Scientist: The target is a Helicobacter protein containing a dihydroneopterin aldolase/epimerase domain. Its site is a mostly helical surface with adjoining loops, and the binder is an antibody Fv, numbered sequentially along each chain.

The target sequence is: MEQITLHIENLTFEAIIGILECERLNPQKILVEAHITYTYQSEHYLDYVLISEIIRHHLQTKTYELLESALIDIIDDLKAQFNTITCITLCIKKPDILAPLVVGASVTKTF

The starting VH and VL are: VH: EVTLKESGPALVKPTQTLTLTCTFSGFSPSSSDRDIGWIRQPPGKALEWLANIWSMGQKDYNPSLKNRLTISKDTSKNQVVLTMTNMDPVDTATYYCARVRSLAYDVWGQGTMVTVSS VL: DIQMTQSPSSLSASVGDRVTITCLASEDIGLFLAWYQQKPGKAPKLLIYAASYLQSGVPSRFSGSGSGTDYTLTISSLQPEDFATYYCQQLYGVPFTFGGGTKVEIK

Predicted starting complex, target first:
Amino acid sequence: MEQITLHIENLTFEAIIGILECERLNPQKILVEAHITYTYQSEHYLDYVLISEIIRHHLQTKTYELLESALIDIIDDLKAQFNTITCITLCIKKPDILAPLVVGASVTKTF
Amino acid sequence: EVTLKESGPALVKPTQTLTLTCTFSGFSPSSSDRDIGWIRQPPGKALEWLANIWSMGQKDYNPSLKNRLTISKDTSKNQVVLTMTNMDPVDTATYYCARVRSLAYDVWGQGTMVTVSS
Amino acid sequence: DIQMTQSPSSLSASVGDRVTITCLASEDIGLFLAWYQQKPGKAPKLLIYAASYLQSGVPSRFSGSGSGTDYTLTISSLQPEDFATYYCQQLYGVPFTFGGGTKVEIK
Repeated sequence: MEQITLHIENLTFEAIIGILECERLNPQKILVEAHITYTYQSEHYLDYVLISEIIRHHLQTKTYELLESALIDIIDDLKAQFNTITCITLCIKKPDILAPLVVGASVTKTF
Repeated sequence: EVTLKESGPALVKPTQTLTLTCTFSGFSPSSSDRDIGWIRQPPGKALEWLANIWSMGQKDYNPSLKNRLTISKDTSKNQVVLTMTNMDPVDTATYYCARVRSLAYDVWGQGTMVTVSS
Repeated sequence: DIQMTQSPSSLSASVGDRVTITCLASEDIGLFLAWYQQKPGKAPKLLIYAASYLQSGVPSRFSGSGSGTDYTLTISSLQPEDFATYYCQQLYGVPFTFGGGTKVEIK
């Protein structure tokens, strides 16, 4: 059995996220990076296209306020749906809201 | 394992407000186990999506029901409540609550039949 | 609203037959398509999520395929317990609309 890490980098799209009034009213560009480690056995791989779409759907549907809430919710959903996952690192950045300062948050969770 | 059970009146008169409660148990600590939607099915007809309430409190409604719907959640009671105003005989249906994950409704209650008649 | 057109509305088949049910979305819904089975008097049961992924506990004779707007549920060898009504549903955008259903009956 192998431990495989999927790399999802430069996932970018617009979403409603953040606590500022302008953030509640206007979509903003976000940058997402994920590294997902799982137990690979017998050609049962995790599909990084599927995982990327799940991440996008959460961020575009749930209009999170805190980045921390988004990170926790997405990681818990991914683990619940894909039980072979052993570690997730997820990072979400807001490059425009305080430009040229890029702000964001990340979490790493081991299972 | 998550289980869901609908409760509410079996008979409602036209113009009255329907209140349905979905009680869930078998909680995972995951917040996504609390993403709940309502779907109805008139006798002999197709399924119709009504509303979702997401674990972080966001709500989505079927726009065809013209603000007749209100969905709310009481996490202390493990309950989701759907209210539908101005009931009409065409609203006669079995009402289901179901857990939604972003990919599908994977756990369903058994449903509760609501008849709207004089 | 995204319209889901399901065909056929009904079909008759024998045990052992290969059955194909189609679902057409009015716009691109990507992977956000689910298939459900419903028997009379029962709640729907999830079969397929994300267009092609088999739900845990569902027999391998069920499969889903398609992308974009055209989706197919296939039962490779129909069994007696598979006589039911089948629904597709899109979860791409609100409202999360269902297809009209396909009733699979014994021939």

Colleague: All the structures and outcomes here are computed, with no measured affinities behind them. Each candidate is compared with the parent sequence, meaning the best design so far.

Scientist: What happens with VL Tyr53 to Thr? This CDR-L2 tyrosine hydrogen-bonds to target Asp47 and rests against Leu50.

Colleague: The edit is predicted to impair binding. Threonine keeps no stable contact with the target, probably because it is too short to span the gap that the ring fills.

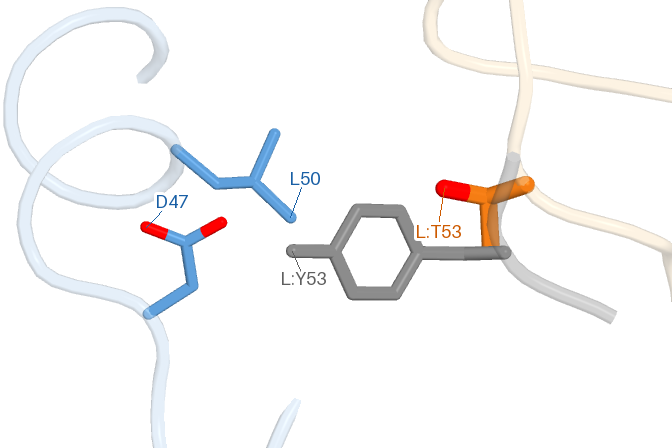
VL Tyr53 to Thr is shown with the old side chain in gray, the new one in orange, and target Asp47 and Leu50 in blue. Each close-up shows one of several predicted models, with close polar atoms joined by dashes; only those that persist from model to model count as bonds in the text.

Scientist: In CDR-H3, VH Leu103 lies against target Ile54. How about Leu103 to Asp?

Colleague: That candidate is predicted to bind far more weakly. No reliable bound arrangement emerges, so its contacts are uncertain. A likely cost is stripping water from a carboxylate placed against a hydrophobic neighbor.

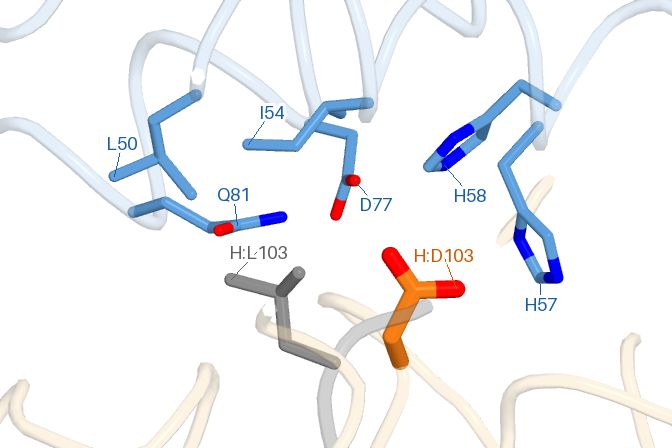
VH Leu103 to Asp is shown near target Leu50, Ile54, His57 and Asp77.

Scientist: And VH Asp35 to Glu, in CDR-H1? The aspartate forms a salt bridge with target Lys62.

Colleague: Predicted binding stays about the same, and the edit is not kept. The glutamate sits near the like charges of target Asp73 and Asp77. Contacts rearrange elsewhere, with VH Ser31 switching its hydrogen bond from target Asp73 to Asp76, which may help absorb the change.

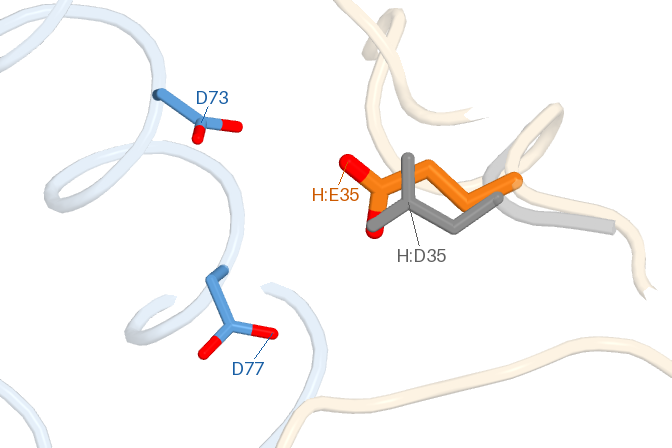
VH Asp35 to Glu is shown near target Asp73 and Asp77, with the old binder laid onto the new pose.

Scientist: VH Met56, in CDR-H2, touches target Tyr64 and Asp73. What does Met56 to Arg do?

Colleague: It is expected to enhance affinity, and this candidate becomes the parent sequence. Arginine lies along target Asp73 and forms salt bridges with both Asp73 and Asp76. Matching that acidic patch with a positive charge seems to outweigh losses elsewhere, including the bridge from VH Asp35 to target Lys62.

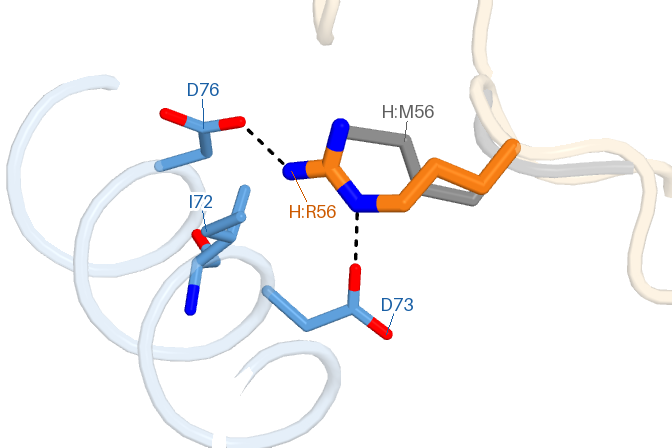
VH Met56 to Arg is shown beside target Ile72, Asp73 and Asp76, with the old binder laid onto the new pose.

Scientist: What about VL Phe32 to Gly? That CDR-L1 ring sits against target Glu53 and His57.

Colleague: Little change in affinity is expected, so the parent sequence keeps phenylalanine. Glycine has no lasting contact, but VL Leu31 now meets target Glu53 and VH Asp35 regains its salt bridge. These gains may offset the missing ring.

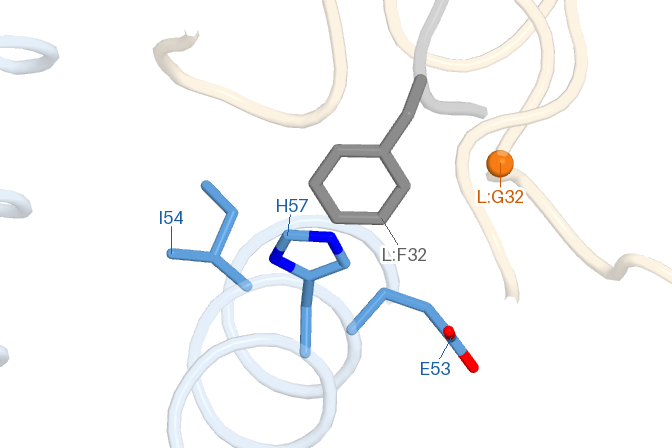
VL Phe32 to Gly is shown with target Glu53, Ile54 and His57.

Scientist: VH Arg101, in CDR-H3, leans on target Ala80. How does Arg101 to Gly fare?

Colleague: This candidate is predicted to bind more weakly. Glycine only grazes target Gln81. Removing the side chain takes away contact surface and may also loosen the loop.

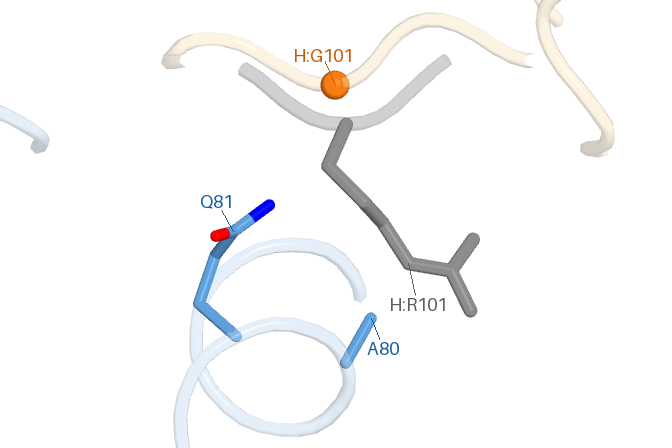
VH Arg101 to Gly is shown with target Ala80 and Gln81.

Scientist: And VH Arg101 to Val, at that same contact with target Ala80?

Colleague: Valine is expected to reduce affinity. It touches target Ala80 and Gln81, and VH Ser102 gains a backbone hydrogen bond with target Asp77, so the contacts alone don't explain the result. Perhaps these surroundings prefer a polar side chain.

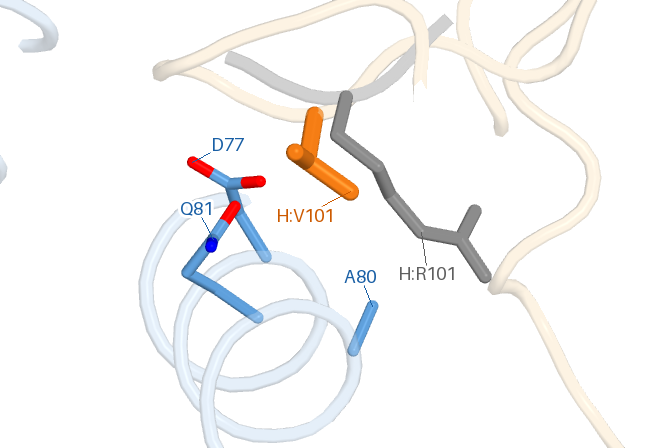
VH Arg101 to Val is shown with target Asp77, Ala80 and Gln81.

Scientist: Its neighbor, VH Ser102, hydrogen-bonds to target Asp77. What comes of Ser102 to Lys?

Colleague: The edit is predicted to impair binding severely, and the antibody cannot be placed on the target with confidence. Lysine might seem a natural partner for aspartate, but it is probably too long for the space that serine occupies.

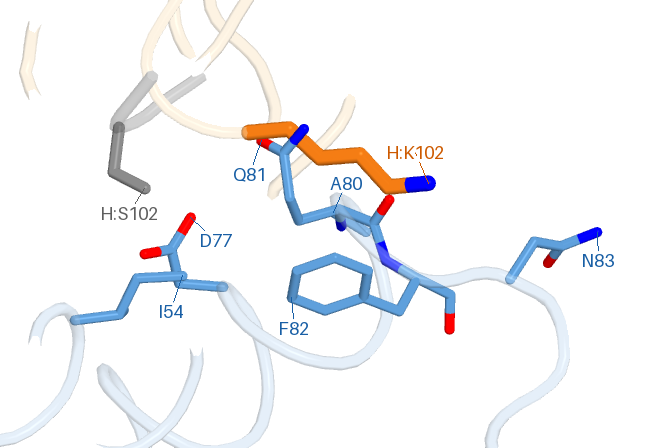
VH Ser102 to Lys is shown near target Ile54, Asp77 and Gln81, with the variant laid onto the parent sequence's pose.

Scientist: VH Leu103 now contacts target Leu50, Ile54 and Gln81. What about Leu103 to Ser?

Colleague: Weaker binding is predicted. Serine just brushes target Gln81, leaving the hydrophobic pair without this partner. VH Ser102 gains a hydrogen bond to target Gln81, apparently too little to replace the nonpolar contact.

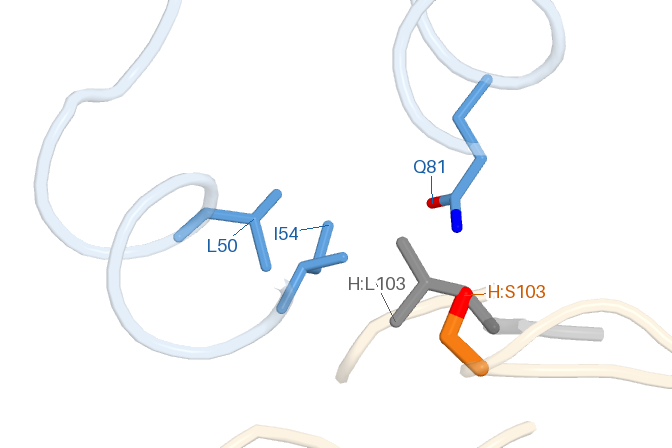
VH Leu103 to Ser is shown with target Leu50, Ile54 and Gln81.

Scientist: Suppose the edit is VH Ser102 to Gly, where the serine bonds to target Asp77?

Colleague: That is expected to reduce affinity. Glycine makes only glancing contact with target Asp77 and Gln81. Small size alone seems insufficient, which suggests that the serine hydroxyl contributes.

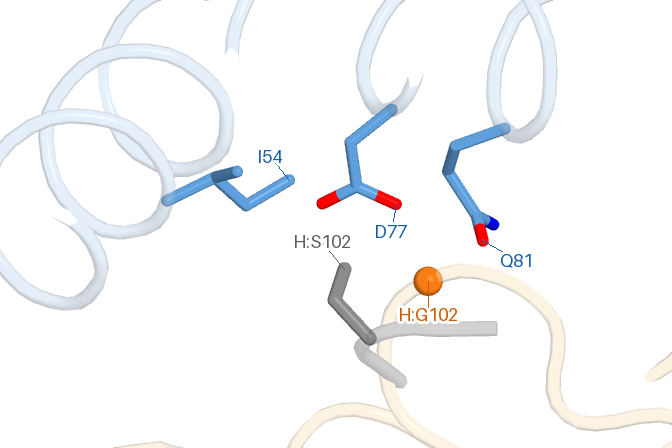
VH Ser102 to Gly is shown with target Ile54, Asp77 and Gln81.

Scientist: How about VH Arg56 to Val? The arginine pairs with target Asp73 and Asp76.

Colleague: The valine candidate is predicted to bind more weakly. It touches target Tyr64 and Asp73, as the starting methionine does, but cannot form salt bridges. Their loss is the likely cause.

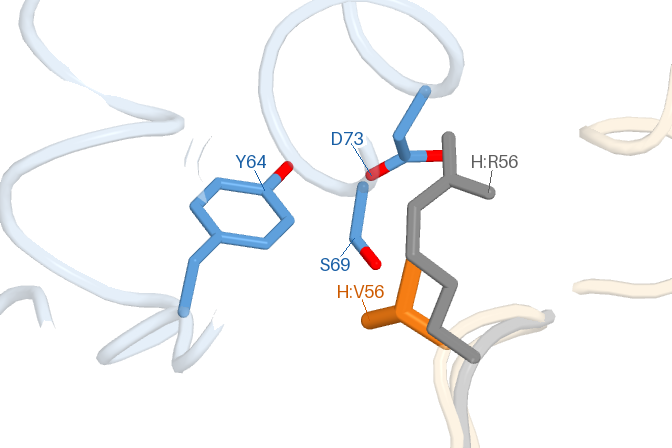
VH Arg56 to Val is shown near target Tyr64, Ser69 and Asp73, with the old binder laid onto the new pose.

Scientist: VL Tyr53 lies against target Asp47 and Leu50 and hydrogen-bonds to the aspartate. What does Tyr53 to Phe do?

Colleague: It leaves predicted affinity essentially unchanged, and tyrosine stays. Phenylalanine touches both target residues without the hydrogen bond. Taken with the threonine candidate, this suggests that the ring matters more than its hydroxyl.

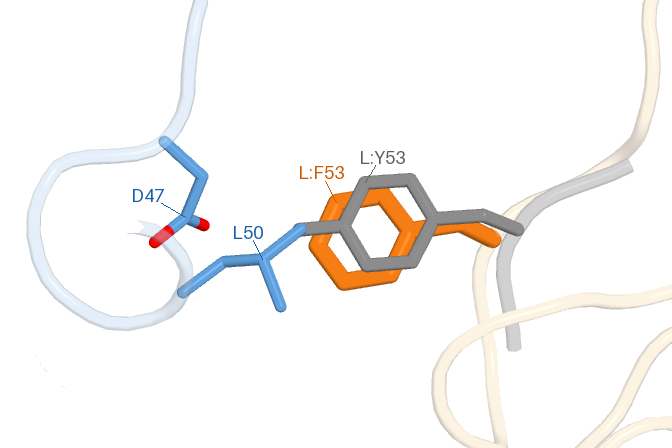
VL Tyr53 to Phe is shown with target Asp47 and Leu50.

Scientist: And VH Arg56 to Trp, again at the position bridging to target Asp73 and Asp76?

Colleague: This edit is expected to reduce affinity sharply. Tryptophan still touches target Asp73, but the salt bridges vanish, the antibody shifts, and VL Ala50 loses contact with target Leu50. The rigid ring probably adds a poor fit to the loss of charge.

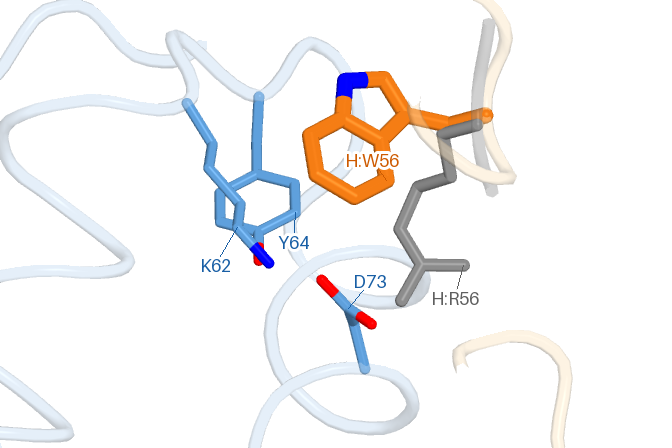
VH Arg56 to Trp is shown near target Lys62, Tyr64 and Asp73, with the old binder laid onto the new pose.

Scientist: Returning to VH Arg101 and its contact with target Ala80, what happens with Arg101 to Asn?

Colleague: The candidate is predicted to bind about as tightly as the parent sequence, which keeps arginine. Asparagine hydrogen-bonds to target Gln81. Since it holds up where glycine and valine do not, a polar side chain seems sufficient here, even without a positive charge.

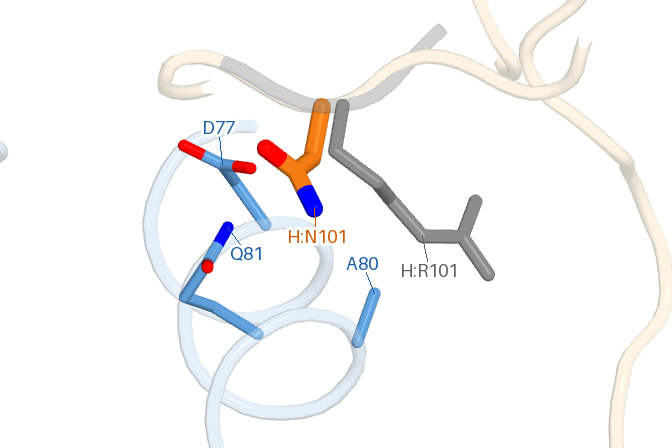
VH Arg101 to Asn is shown with target Asp77, Ala80 and Gln81.

Scientist: In the parent sequence, VL Ala50 in CDR-L2 rests on target Leu50. What about Ala50 to Val?

Colleague: Much weaker binding is predicted. Valine still meets target Leu50, but amid other rearrangements VL Tyr92 loses its contact and backbone hydrogen bond with target His57. The branched side chain may act as a wedge where the two proteins come close.

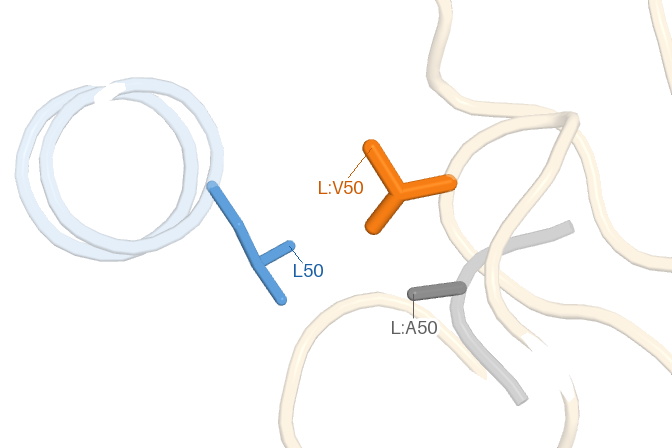
VL Ala50 to Val is shown with target Leu50.

Scientist: How does VH Leu103 to Pro fare? The leucine touches target Leu50, Ile54 and Gln81.

Colleague: Proline is predicted to improve binding, and it joins VH Arg56 in the parent sequence. Its ring settles against target His57. VH Asp35 recovers its salt bridge with target Lys62, VH Arg56 reaches target Tyr64, and VH Gln58 meets target Thr63, although some contacts disappear, including the bond from VH Ser102 to target Asp77. Unlike aspartate or serine, proline keeps the position nonpolar, and its restricted backbone may hold CDR-H3 in a shape that suits the wider interface.

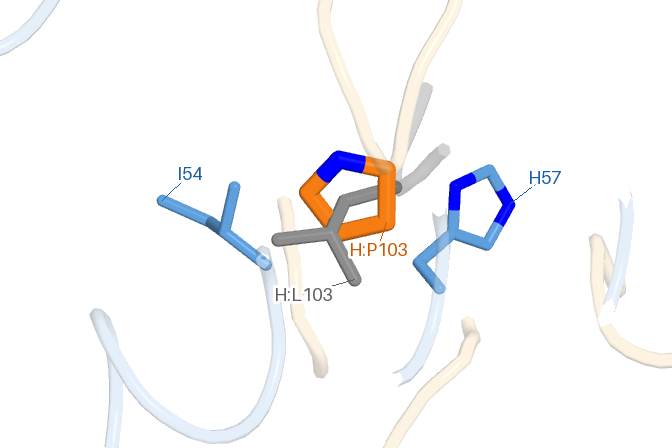
VH Leu103 to Pro is shown with target Ile54 and His57, with the old binder laid onto the new pose.

Scientist: VL Phe32 now lies against target Glu53, Arg56 and His57. What does Phe32 to Gly do in this parent sequence?

Colleague: Here the candidate is predicted to bind more tightly, and the edit is carried forward. Glycine only skims target Glu53 and Arg56, and VL Leu91 loses its backbone hydrogen bond to target His57. However, VH Trp54 gains a hydrogen bond to the backbone of target Thr61, VH Ser102 gains one to target His58, and VH Pro103 meets target Glu53. Removing the ring may let VH seat more closely. The same edit is neutral alongside VH Leu103, so its benefit appears to depend on the proline.

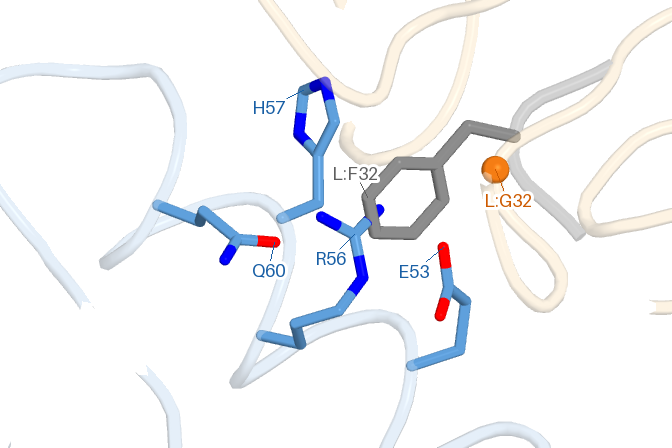
VL Phe32 to Gly is shown with target Glu53, Arg56, His57 and Gln60.

Scientist: VH Ser102 now hydrogen-bonds to target His57, His58 and Lys62, and through its backbone to target Gln81. What about Ser102 to Asn?

Colleague: That edit is expected to reduce affinity, so serine stays. Asparagine touches target Ile54 and hydrogen-bonds to Gln81, but gives up the bonds to the histidines and lysine. Its larger amide probably cannot occupy the hydroxyl's place among them.

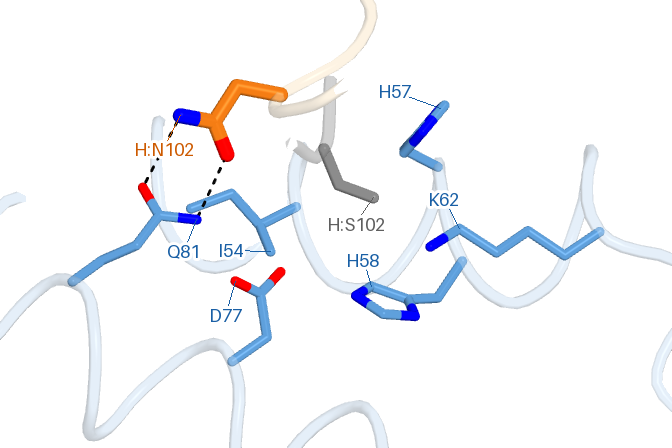
VH Ser102 to Asn is shown with target Ile54, His57, His58, Lys62 and Gln81.

Scientist: Which design is best overall?

Colleague: It combines VH Met56 to Arg, VH Leu103 to Pro and VL Phe32 to Gly. It is predicted to bind far more tightly than the starting design, with a confidently modelled interface.

Its sequences are: VH: EVTLKESGPALVKPTQTLTLTCTFSGFSPSSSDRDIGWIRQPPGKALEWLANIWSRGQKDYNPSLKNRLTISKDTSKNQVVLTMTNMDPVDTATYYCARVRSPAYDVWGQGTMVTVSS VL: DIQMTQSPSSLSASVGDRVTITCLASEDIGLGLAWYQQKPGKAPKLLIYAASYLQSGVPSRFSGSGSGTDYTLTISSLQPEDFATYYCQQLYGVPFTFGGGTKVEIK

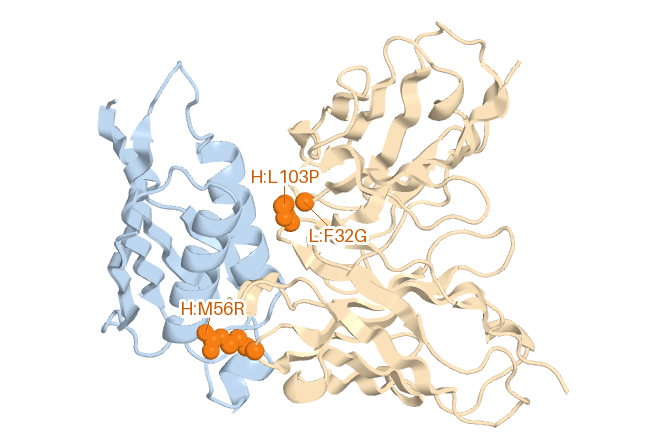
The whole final complex is shown with the target in pale blue, the binder in pale orange, and the side chains that differ from the start as orange spheres.

Scientist: So what does this target want from a binder?

Colleague: The predictions favor arginine at VH position 56, facing the acidic patch around target Asp73. In CDR-H3 they favor a polar residue at 101 near target Asp77 and Gln81, serine at 102 among target His57, His58 and Lys62, and proline at 103 against target Glu53 and His57. With that proline present, glycine is preferred to phenylalanine at VL position 32. VL also does best with a small residue at 50 and an aromatic ring at 53, the ring covering target Asp47 and Leu50. VH Asp35 and Trp54 hold the target loop around Lys62 in the final model, though no candidate shows either to be essential.

The largest predicted losses come from tryptophan at VH 56, lysine at VH 102, aspartate at VH 103 and valine at VL 50. The predictions therefore argue against adding bulk where the proteins already meet closely, or placing a charge against the target's hydrophobic side chains.